# Reading a Methionine-Rich Groove: Mutations in a Small Helical Binder

How does a small protein hold on to a surface that is mostly grease, with charge around its edge? That is the problem posed by this site on the nucleoid-associated protein KF743_08220 from Bacteria. One target helix offers Met12, Met15, Met16, Ala19, Ala22, Met23 and Ala26. Another brings Val96, Ile99 and Met100, and nearby loops add Val103, Pro104, Leu106 and Leu109. Polar and charged residues such as Asn6, Glu90, Arg92 and Asp93 sit among them. A binder needs nonpolar side chains that fill the greasy parts, and polar ones that tolerate the rest.

The binder is a minibinder of 73 residues. Its helix 1 runs along the charged edge and the loops, and its helix 2 lies largely against the methionines. Everything reported here, structures and outcomes alike, comes from computation; nothing was measured at the bench.

Target sequence: MKLPKNFGGQSMSGMMAQAQQAMERAKNLDAELANERFDIDKNGVKCTFNGLGELQALKIDPKMVDPDDLEMLEDMIVAAIKDGFAKATETRDSKVQEIMPNVPGLDKLGL

Starting binder sequence: RRNRRRRRRRRRKYLKKFKEAIKELKEAAKNSDNEDEKEEIKKFMIQLVTLFHTLFGGDPKEAEELLKIVEEQ

A model of the two together, with the target as the first chain:
Amino acid sequence: MKLPKNFGGQSMSGMMAQAQQAMERAKNLDAELANERFDIDKNGVKCTFNGLGELQALKIDPKMVDPDDLEMLEDMIVAAIKDGFAKATETRDSKVQEIMPNVPGLDKLGL
Amino acid sequence: RRNRRRRRRRRRKYLKKFKEAIKELKEAAKNSDNEDEKEEIKKFMIQLVTLFHTLFGGDPKEAEELLKIVEEQ
């Protein structure tokens, strides 16, 4: 069966196979990201994230902590978590951008 | 904060593109006189909805919008 003219006359089975390949890439992307690790260090607060932005470990250098100013420590922890999530999200967004040109019907329509 | 706005705008752009592709497929199904073709086109539309949700999940409302177009009479 061939797609209507609006889809460039490509076969339906070919377009469905292409969509399935994009789906497998998308599924593999999240698994790959889950196994990656990166660190964010904010003034002695070290956070380890996976590529999905999930916090894996938190280490605090006691030399960088003022016990009379825990609010500073709390602020650094929040900042580190925000940075880790942002980095993971940007990495995932970049990889999604690599997938999208291959999704049938989005960028290659002969409209 | 800026990255969040960019990501949200990019998601809306892709949602619009997925909607347009699904609407084109819906029209093709309406114009088909072959029930096997109509069913295959429906399967392809559902694949696109599933792919959108896999790539851009988090808010199920967007995937529901796409699925609603698939199911319209």

Each mutant is compared with the template, meaning the best design so far. The starting binder is the first template.

1. Does Arg7 need its positive charge? In helix 1 of the binder, Arg7 packs against the target's Thr89 and Asp93. The mutation Arg7Gln keeps a polar side chain but removes the charge. Result: the mutant is predicted to bind about as tightly as the template, which stays unchanged. Gln7 still packs on Thr89 but loses Asp93. That contact probably contributes little to the predicted binding.

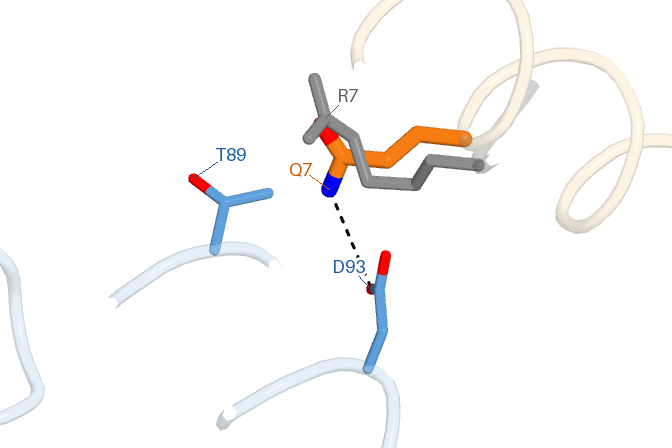
Close-up of Arg7Gln beside the target's Thr89 and Asp93, with the old side chain gray, the new one orange and the target blue. Each close-up shows one of several predicted models, with close polar atoms joined by dashes; the text goes by what most predictions agree on, which may be fewer bonds.

2. What if Arg7 turns negative while a helix 2 leucine grows? This mutant combines Arg7Glu with Leu51Phe. Arg7 touches the target's Thr89 and Asp93; Leu51 packs on its Ala22, Met23 and Val103. Result: the pair is predicted to destabilize the complex severely, and the template is kept. Glu7 has only a marginal contact with Thr89, while Phe51 keeps its old partners and adds Ala26 and Ile99. The negative charge near Asp93 may hurt, but the two mutations are not separated, and the extra contacts of Phe51 do not explain the loss.

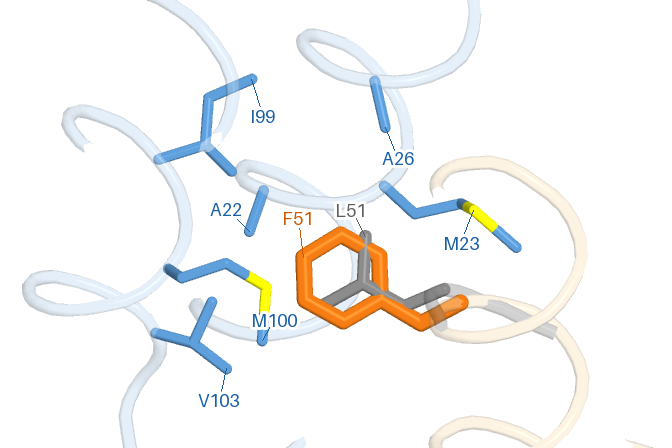
Close-up of Leu51Phe among the target's Ala22, Met23, Ala26, Ile99, Met100 and Val103.

3. Is a hydrogen bond or a greasy side chain worth more at position 47? Gln47, in helix 2, packs on the target's Met16 and its side chain hydrogen-bonds to that residue's backbone. Gln47Val gives up the hydrogen bond for a smaller, nonpolar group. Result: the modelled interface improves plainly, and this mutant becomes the template. Val47 packs on Met16 and Ala19, so a nonpolar side chain probably suits these nonpolar neighbors better.

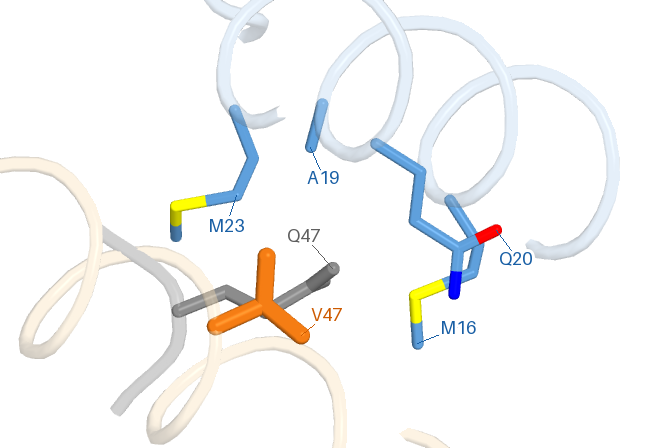
Close-up of Gln47Val near the target's Met16, Ala19, Gln20 and Met23.

4. Can lysine stand in for arginine at position 10? Arg10, in helix 1, forms a salt bridge with the target's Asp93 and packs on Gln97. Arg10Lys keeps the positive charge on a different side chain. Result: the mutant scores level with the template, which carries on. Lys10 loses the salt bridge and has only a faint contact with Gln97. The salt bridge therefore seems to add little to the prediction.

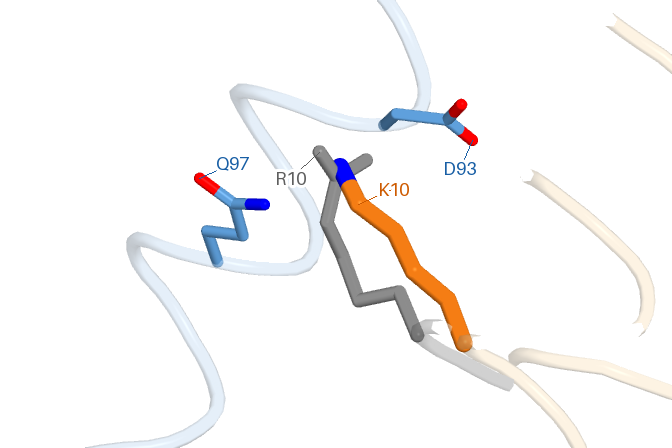
Close-up of Arg10Lys with the target's Asp93 and Gln97.

5. Can the start of helix 1 make more of a nearby acid? In the template, Asn3 makes only slight contact with the target's Glu90. Asn3His introduces a ring that can also hydrogen-bond. Result: no real change is predicted, and the template stands. His3 does form a hydrogen bond to Glu90, but one polar contact at this charged edge probably counts for little.

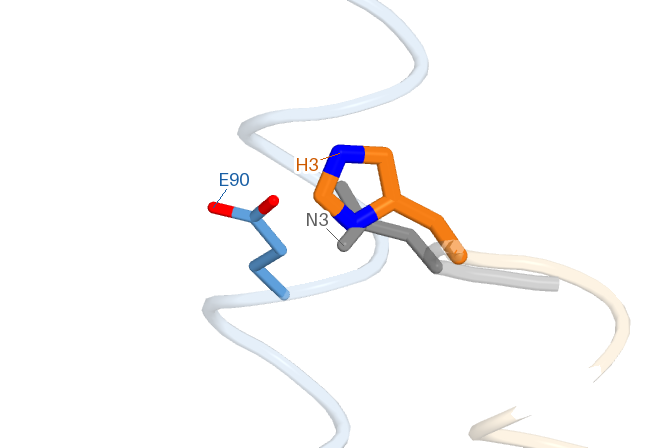
Close-up of Asn3His facing the target's Glu90.

6. How do two neighboring leucines in helix 2 respond to replacement together? Leu51 packs on the target's Ala22, Met23 and Val103. Leu55 packs on Ala26, Ile99 and Met100, while its backbone hydrogen-bonds to Arg92. The mutant carries Leu51Lys and Leu55Phe. Result: the modelled interface deteriorates drastically, so the template is retained. The model cannot place either new residue reliably. A charged lysine is a likely poor match for this nonpolar surface, though the pair leaves each mutation's share unknown.

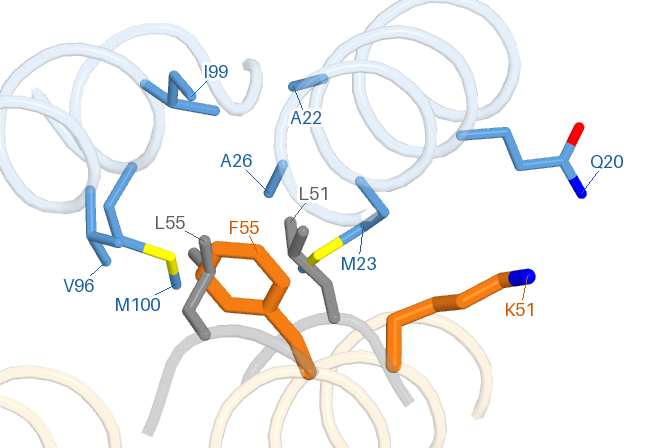
Close-up of Leu51Lys and Leu55Phe near target residues including Ala22, Met23, Ala26, Val96, Ile99 and Met100.

7. Does the ring at position 44 have to be greasy? Phe44, in helix 2, packs on the target's Met12, Met15, Met16, Ala19 and Pro104. Phe44His keeps an aromatic ring but makes it smaller and more polar. Result: the mutant is predicted to bind more weakly, by a plain margin, and does not replace the template. His44 retains only Met15 and Pro104. Glu40 of the binder gains Met12, while Arg10 loses Gln97. The polar ring probably fits the methionines less well.

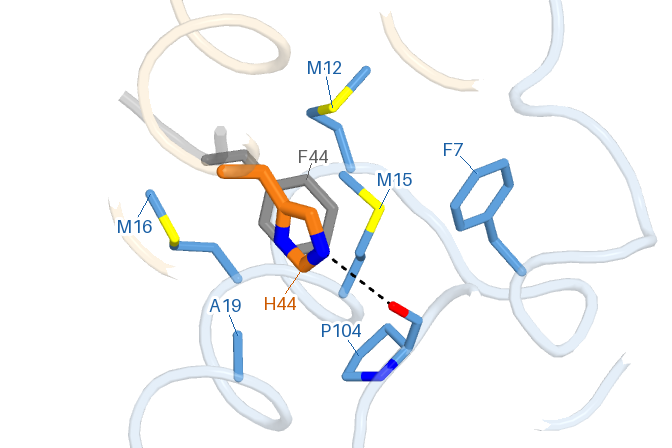
Close-up of Phe44His among the target's Phe7, Met12, Met15, Met16, Ala19 and Pro104.

8. Can helix 1 trade an aromatic ring for a charge near the target's end? Tyr14 packs on the target's Met100 and Leu111, and Ala21 has slight contact with Phe7 and Leu106. The mutations are Tyr14Arg and Ala21Gly. Result: this mutant scores about the same as the template, which remains in place. The Arg14 side chain hydrogen-bonds to the backbone of Gly110 and packs there, while Gly21 stays marginal. Lys17 also gains a hydrogen bond to the backbone of Asp107. New polar contacts may offset the lost packing, though the two mutations cannot be judged separately.

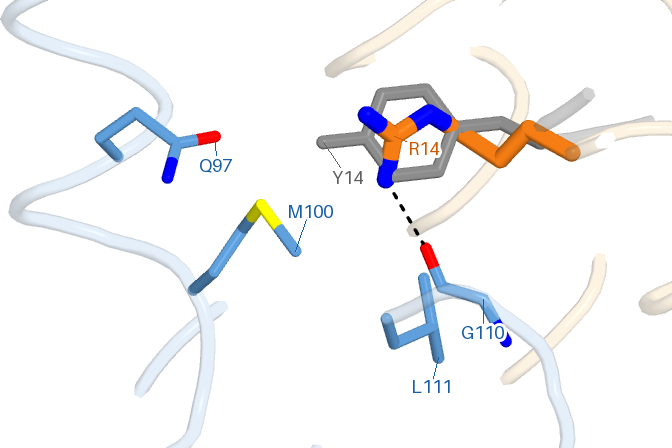
Close-up of Tyr14Arg with the target's Gln97, Met100, Gly110 and Leu111.

9. What happens when bulk is redistributed along helix 1? Phe18 packs on the target's Met100 and Leu106, and Ala21 only grazes Phe7 and Leu106. Phe18Leu shrinks one side chain while Ala21Val enlarges the other. Result: the pair is predicted to stabilize the complex, a plain gain, and becomes the template. Leu18 keeps just a light contact with Leu106, whereas Val21 packs on Phe7 and Gly105. Lys17 gains a hydrogen bond to Asn6, and Lys13 and Tyr14 now pack on Leu109. The added nonpolar contact at position 21 may help, but the mutations were not tested apart.

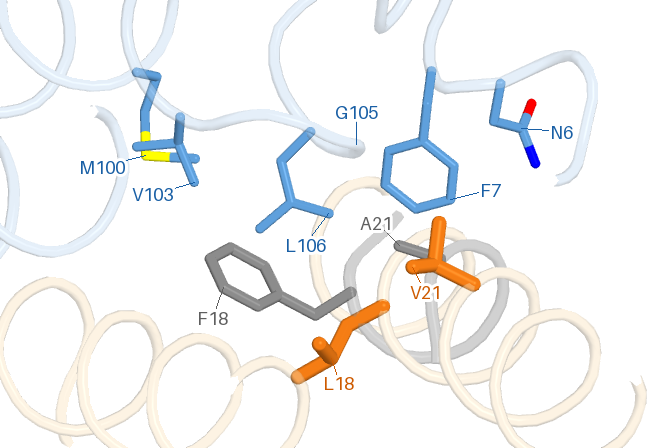
Close-up of Phe18Leu and Ala21Val near the target's Asn6, Phe7, Met100, Val103, Gly105 and Leu106.

10. How much does the length of an acid matter at position 24? Glu24, in helix 1, packs on the target's Pro4 and hydrogen-bonds to Asn6. Glu24Asp keeps the charge on a shorter side chain. Result: predicted binding is essentially unchanged, and the template holds. Asp24 still packs on Pro4 but no longer bonds to Asn6. Lys17 loses its own bond to Asn6, and Lys13 its contact with Leu109. These polar contacts appear dispensable in the model.

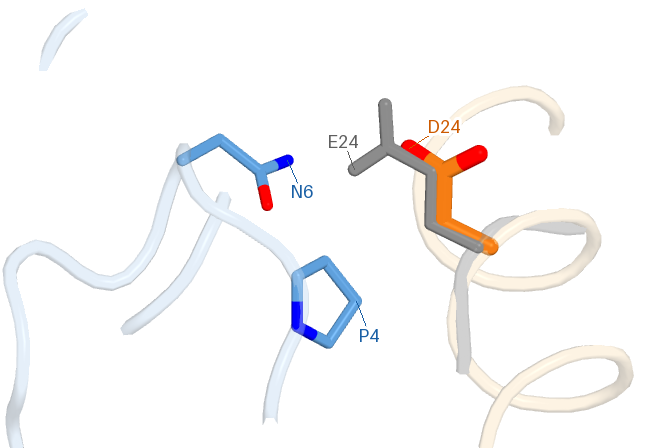
Close-up of Glu24Asp beside the target's Pro4 and Asn6.

11. Would more grease help beside the methionines? In helix 2, Glu40 packs on the target's Met12; in helix 1, Lys13 packs on Leu109. The mutant joins Glu40Ile to Lys13Arg. Result: it scores far below the template, which is kept. Ile40 reaches Met12, Met15 and Met16, but Arg13 has no steady contact, and the whole binder adopts a different pose. The local gain in packing does not explain the outcome, and neither mutation can be singled out.

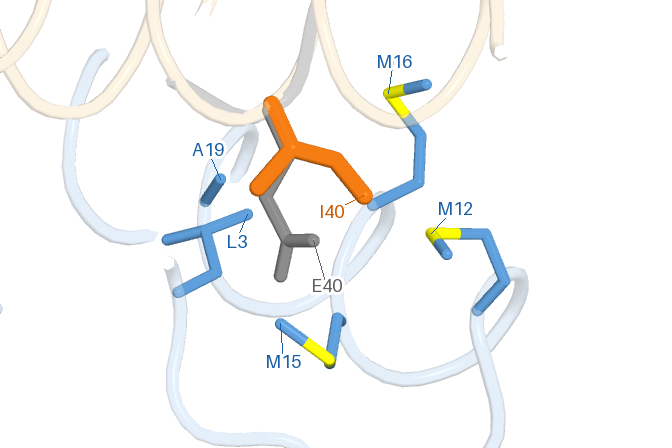
Close-up of Glu40Ile near the target's Leu3, Met12, Met15, Met16 and Ala19, with the old binder laid onto the new pose.

12. What if the leucine pair in helix 2 becomes one tiny residue and one large one? Leu51 packs on the target's Ala22, Met23 and Val103. Leu55 packs on Ala26, Val96 and Ile99, with its backbone hydrogen-bonded to Arg92. The mutations are Leu51Gly and Leu55Tyr. Result: a severe loss of predicted binding, with the template unchanged. Neither new residue is placed with confidence. Glycine has no side chain to fill the space left by leucine, a probable part of the problem, but the effects remain entangled.

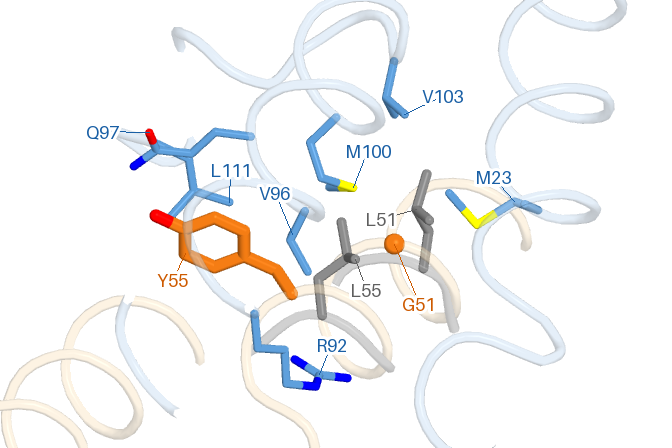
Close-up of Leu51Gly and Leu55Tyr near target residues including Met23, Arg92, Val96, Met100 and Val103.

13. Can a small nonpolar residue replace Phe44? In the current template, Phe44 packs on the target's Phe7, Met12, Met15, Met16, Ala19 and Pro104. Phe44Val stays greasy but loses the ring and much of the bulk. Result: the mutant is predicted to destabilize the complex strongly, leaving the template in place. Val44 holds the three methionines but loses Phe7, Ala19 and Pro104. Valine is probably too small to cover this surface.

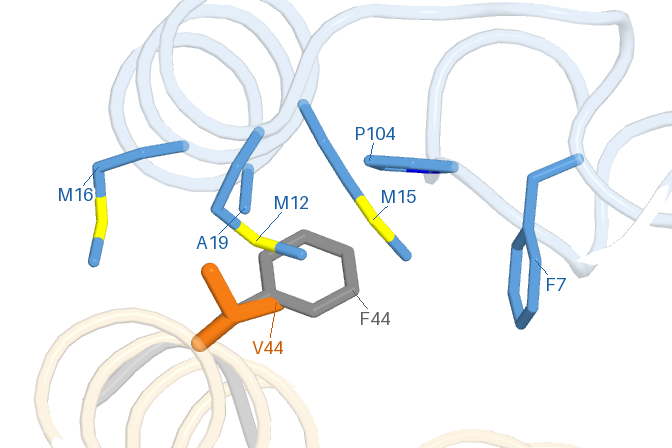
Close-up of Phe44Val with the target's Phe7, Met12, Met15, Met16, Ala19 and Pro104.

14. Is leucine a closer substitute at the same position? Phe44Leu replaces the ring, with its six target contacts, by a branched side chain larger than valine. Result: the modelled interface deteriorates plainly, and the template is not replaced. Leu44 also keeps only Met12, Met15 and Met16. Binder residues Glu24 and Ala28 pick up some contacts nearby, without making up the difference. Nonpolar character alone seems insufficient; the size of the aromatic ring probably matters too.

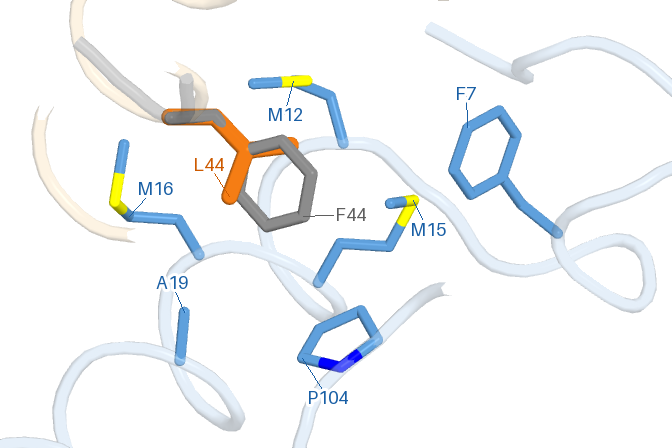
Close-up of Phe44Leu with the target's Phe7, Met12, Met15, Met16, Ala19 and Pro104.

15. Does position 24 need a charge at all? Glu24 packs on the target's Pro4 and hydrogen-bonds to Asn6. Glu24Ser swaps the acid for a small, neutral, polar group. Result: the mutant is predicted to match the template, which continues. Ser24 keeps Pro4 but not the bond to Asn6, and Lys17 loses its bond there as well. Neither the charge nor the hydrogen bond seems essential to the predicted binding.

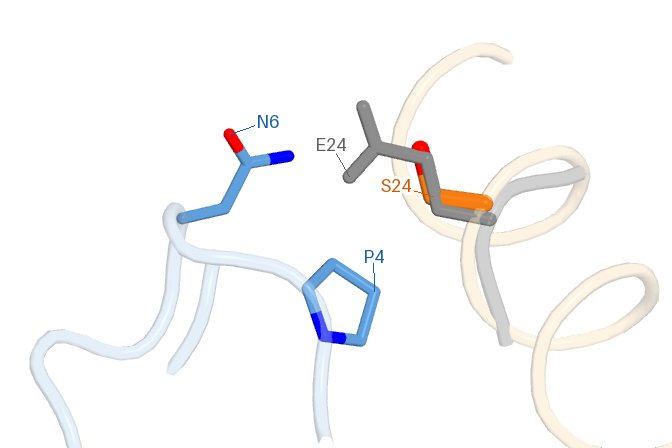
Close-up of Glu24Ser beside the target's Pro4 and Asn6.

16. How does helix 1 take a bulky ring followed by a proline? Glu24 contacts the target's Pro4 and Asn6, and Leu25 packs on Phe7. The mutations are Glu24Tyr and Leu25Pro. Result: predicted binding falls sharply, so the template stays. The pose shifts, Tyr24 makes only slight contact with Lys108, and Pro25 has no steady partner. Proline commonly disturbs helices, which may contribute, but the double mutant does not isolate it.

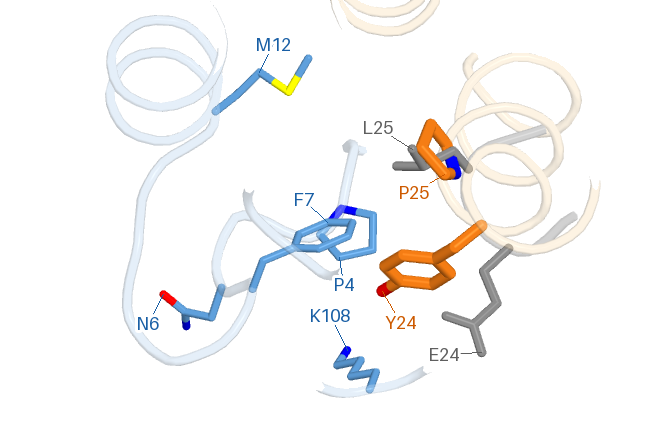
Close-up of Glu24Tyr and Leu25Pro near the target's Pro4, Asn6, Phe7, Met12 and Lys108.

17. Can position 10 do without a charge? Arg10 forms a salt bridge with the target's Asp93 and packs on Gln97 and Leu111. Arg10Asn leaves a shorter, neutral, polar side chain. Result: the mutant is predicted to bind about as well as the template, which is retained. Asn10 keeps only Leu111, while Arg7 of the binder takes up a salt bridge with Asp93. A charge at position 10 seems optional in the model.

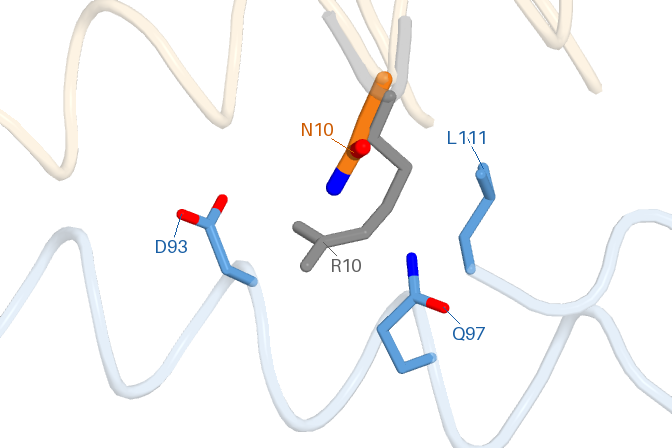
Close-up of Arg10Asn near the target's Asp93, Gln97 and Leu111.

18. Can a ring at position 17 accompany a smaller residue at 25? Lys17 hydrogen-bonds to the target's Asn6 and packs on Leu106 and Leu109; Leu25 packs on Phe7. The mutant carries Lys17Tyr and Leu25Ala. Result: it scores plainly below the template, which is unchanged. Tyr17 packs on Val103, Pro104, Gly105, Leu106 and Leu109, and its side chain hydrogen-bonds to the backbone of Pro104. Ala25 has no steady contact. Losing the larger nonpolar group at 25 may outweigh those gains, though the mutations are not separated.

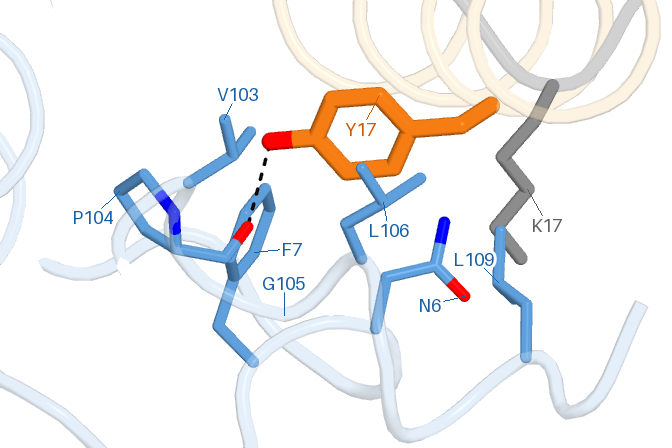
Close-up of Lys17Tyr among the target's Asn6, Phe7, Val103, Pro104, Gly105, Leu106 and Leu109.

19. Does a residue away from the interface matter? Lys61, in helix 3, has no steady contact with the target. Lys61Ser replaces its long charged side chain with a small polar one. Result: predicted binding is much the same, and the template stands. Ser61 makes no steady contact either, which fits a position outside the interface.

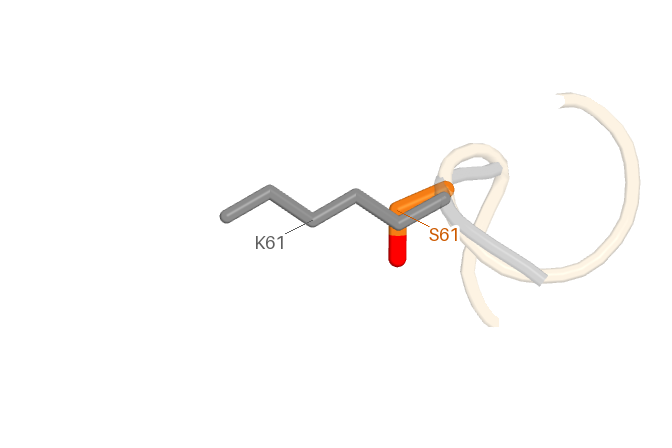
Close-up of Lys61Ser, with no target residue near enough to be drawn.

The overall best design is the mutant from trial 9. It carries Gln47Val, Phe18Leu and Ala21Val, and is predicted to bind far more tightly than the starting binder.

Final binder sequence: RRNRRRRRRRRRKYLKKLKEVIKELKEAAKNSDNEDEKEEIKKFMIVLVTLFHTLFGGDPKEAEELLKIVEEQ

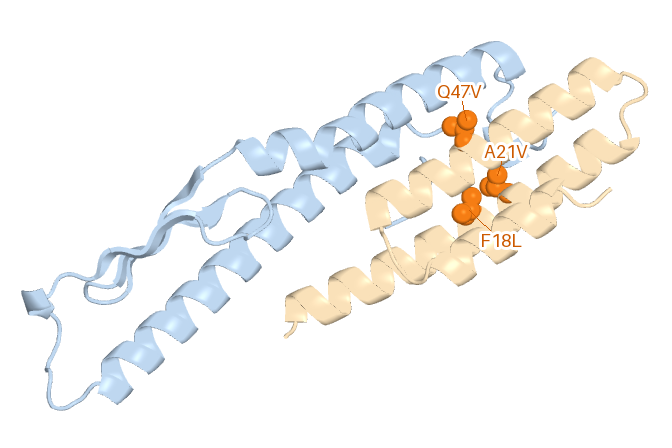
The whole final complex, with the target pale blue, the binder pale orange and the side chains that differ from the start shown as orange spheres.

What does this target want from a binder? The predictions favor a greasy core in helix 2. Position 44 gives the clearest lesson: phenylalanine outscores histidine, leucine and valine, so a large, nonpolar aromatic side chain is favored against the target's methionines, Phe7 and Pro104. Position 47 favors valine over glutamine near Ala19. At 51 and 55, the leucines cover Ala22, Met23, Ala26 and Ile99, and every mutant that changes Leu51, alone in the pair or with Leu55, scores far lower. Because those mutants always carry two mutations, keeping both leucines is a cautious choice rather than a proven need.

In helix 1, Leu18 and Val21 are favored together, with no verdict on either alone. Leu25 is worth keeping against Phe7, since both mutants that lose it do worse, again alongside other mutations. The polar edge is more forgiving. Position 10 accepts lysine or asparagine, and position 24 accepts aspartate or serine. Position 7 accepts glutamine, whereas glutamate appears only in a poor double mutant, so adding negative charge near Asp93 is a risk to avoid.

The predictions therefore favor protecting the nonpolar contacts first. They advise against shrinking or polarizing Phe44, and against disturbing the leucines. They also caution against counting contacts: several mutants gain them and still score lower.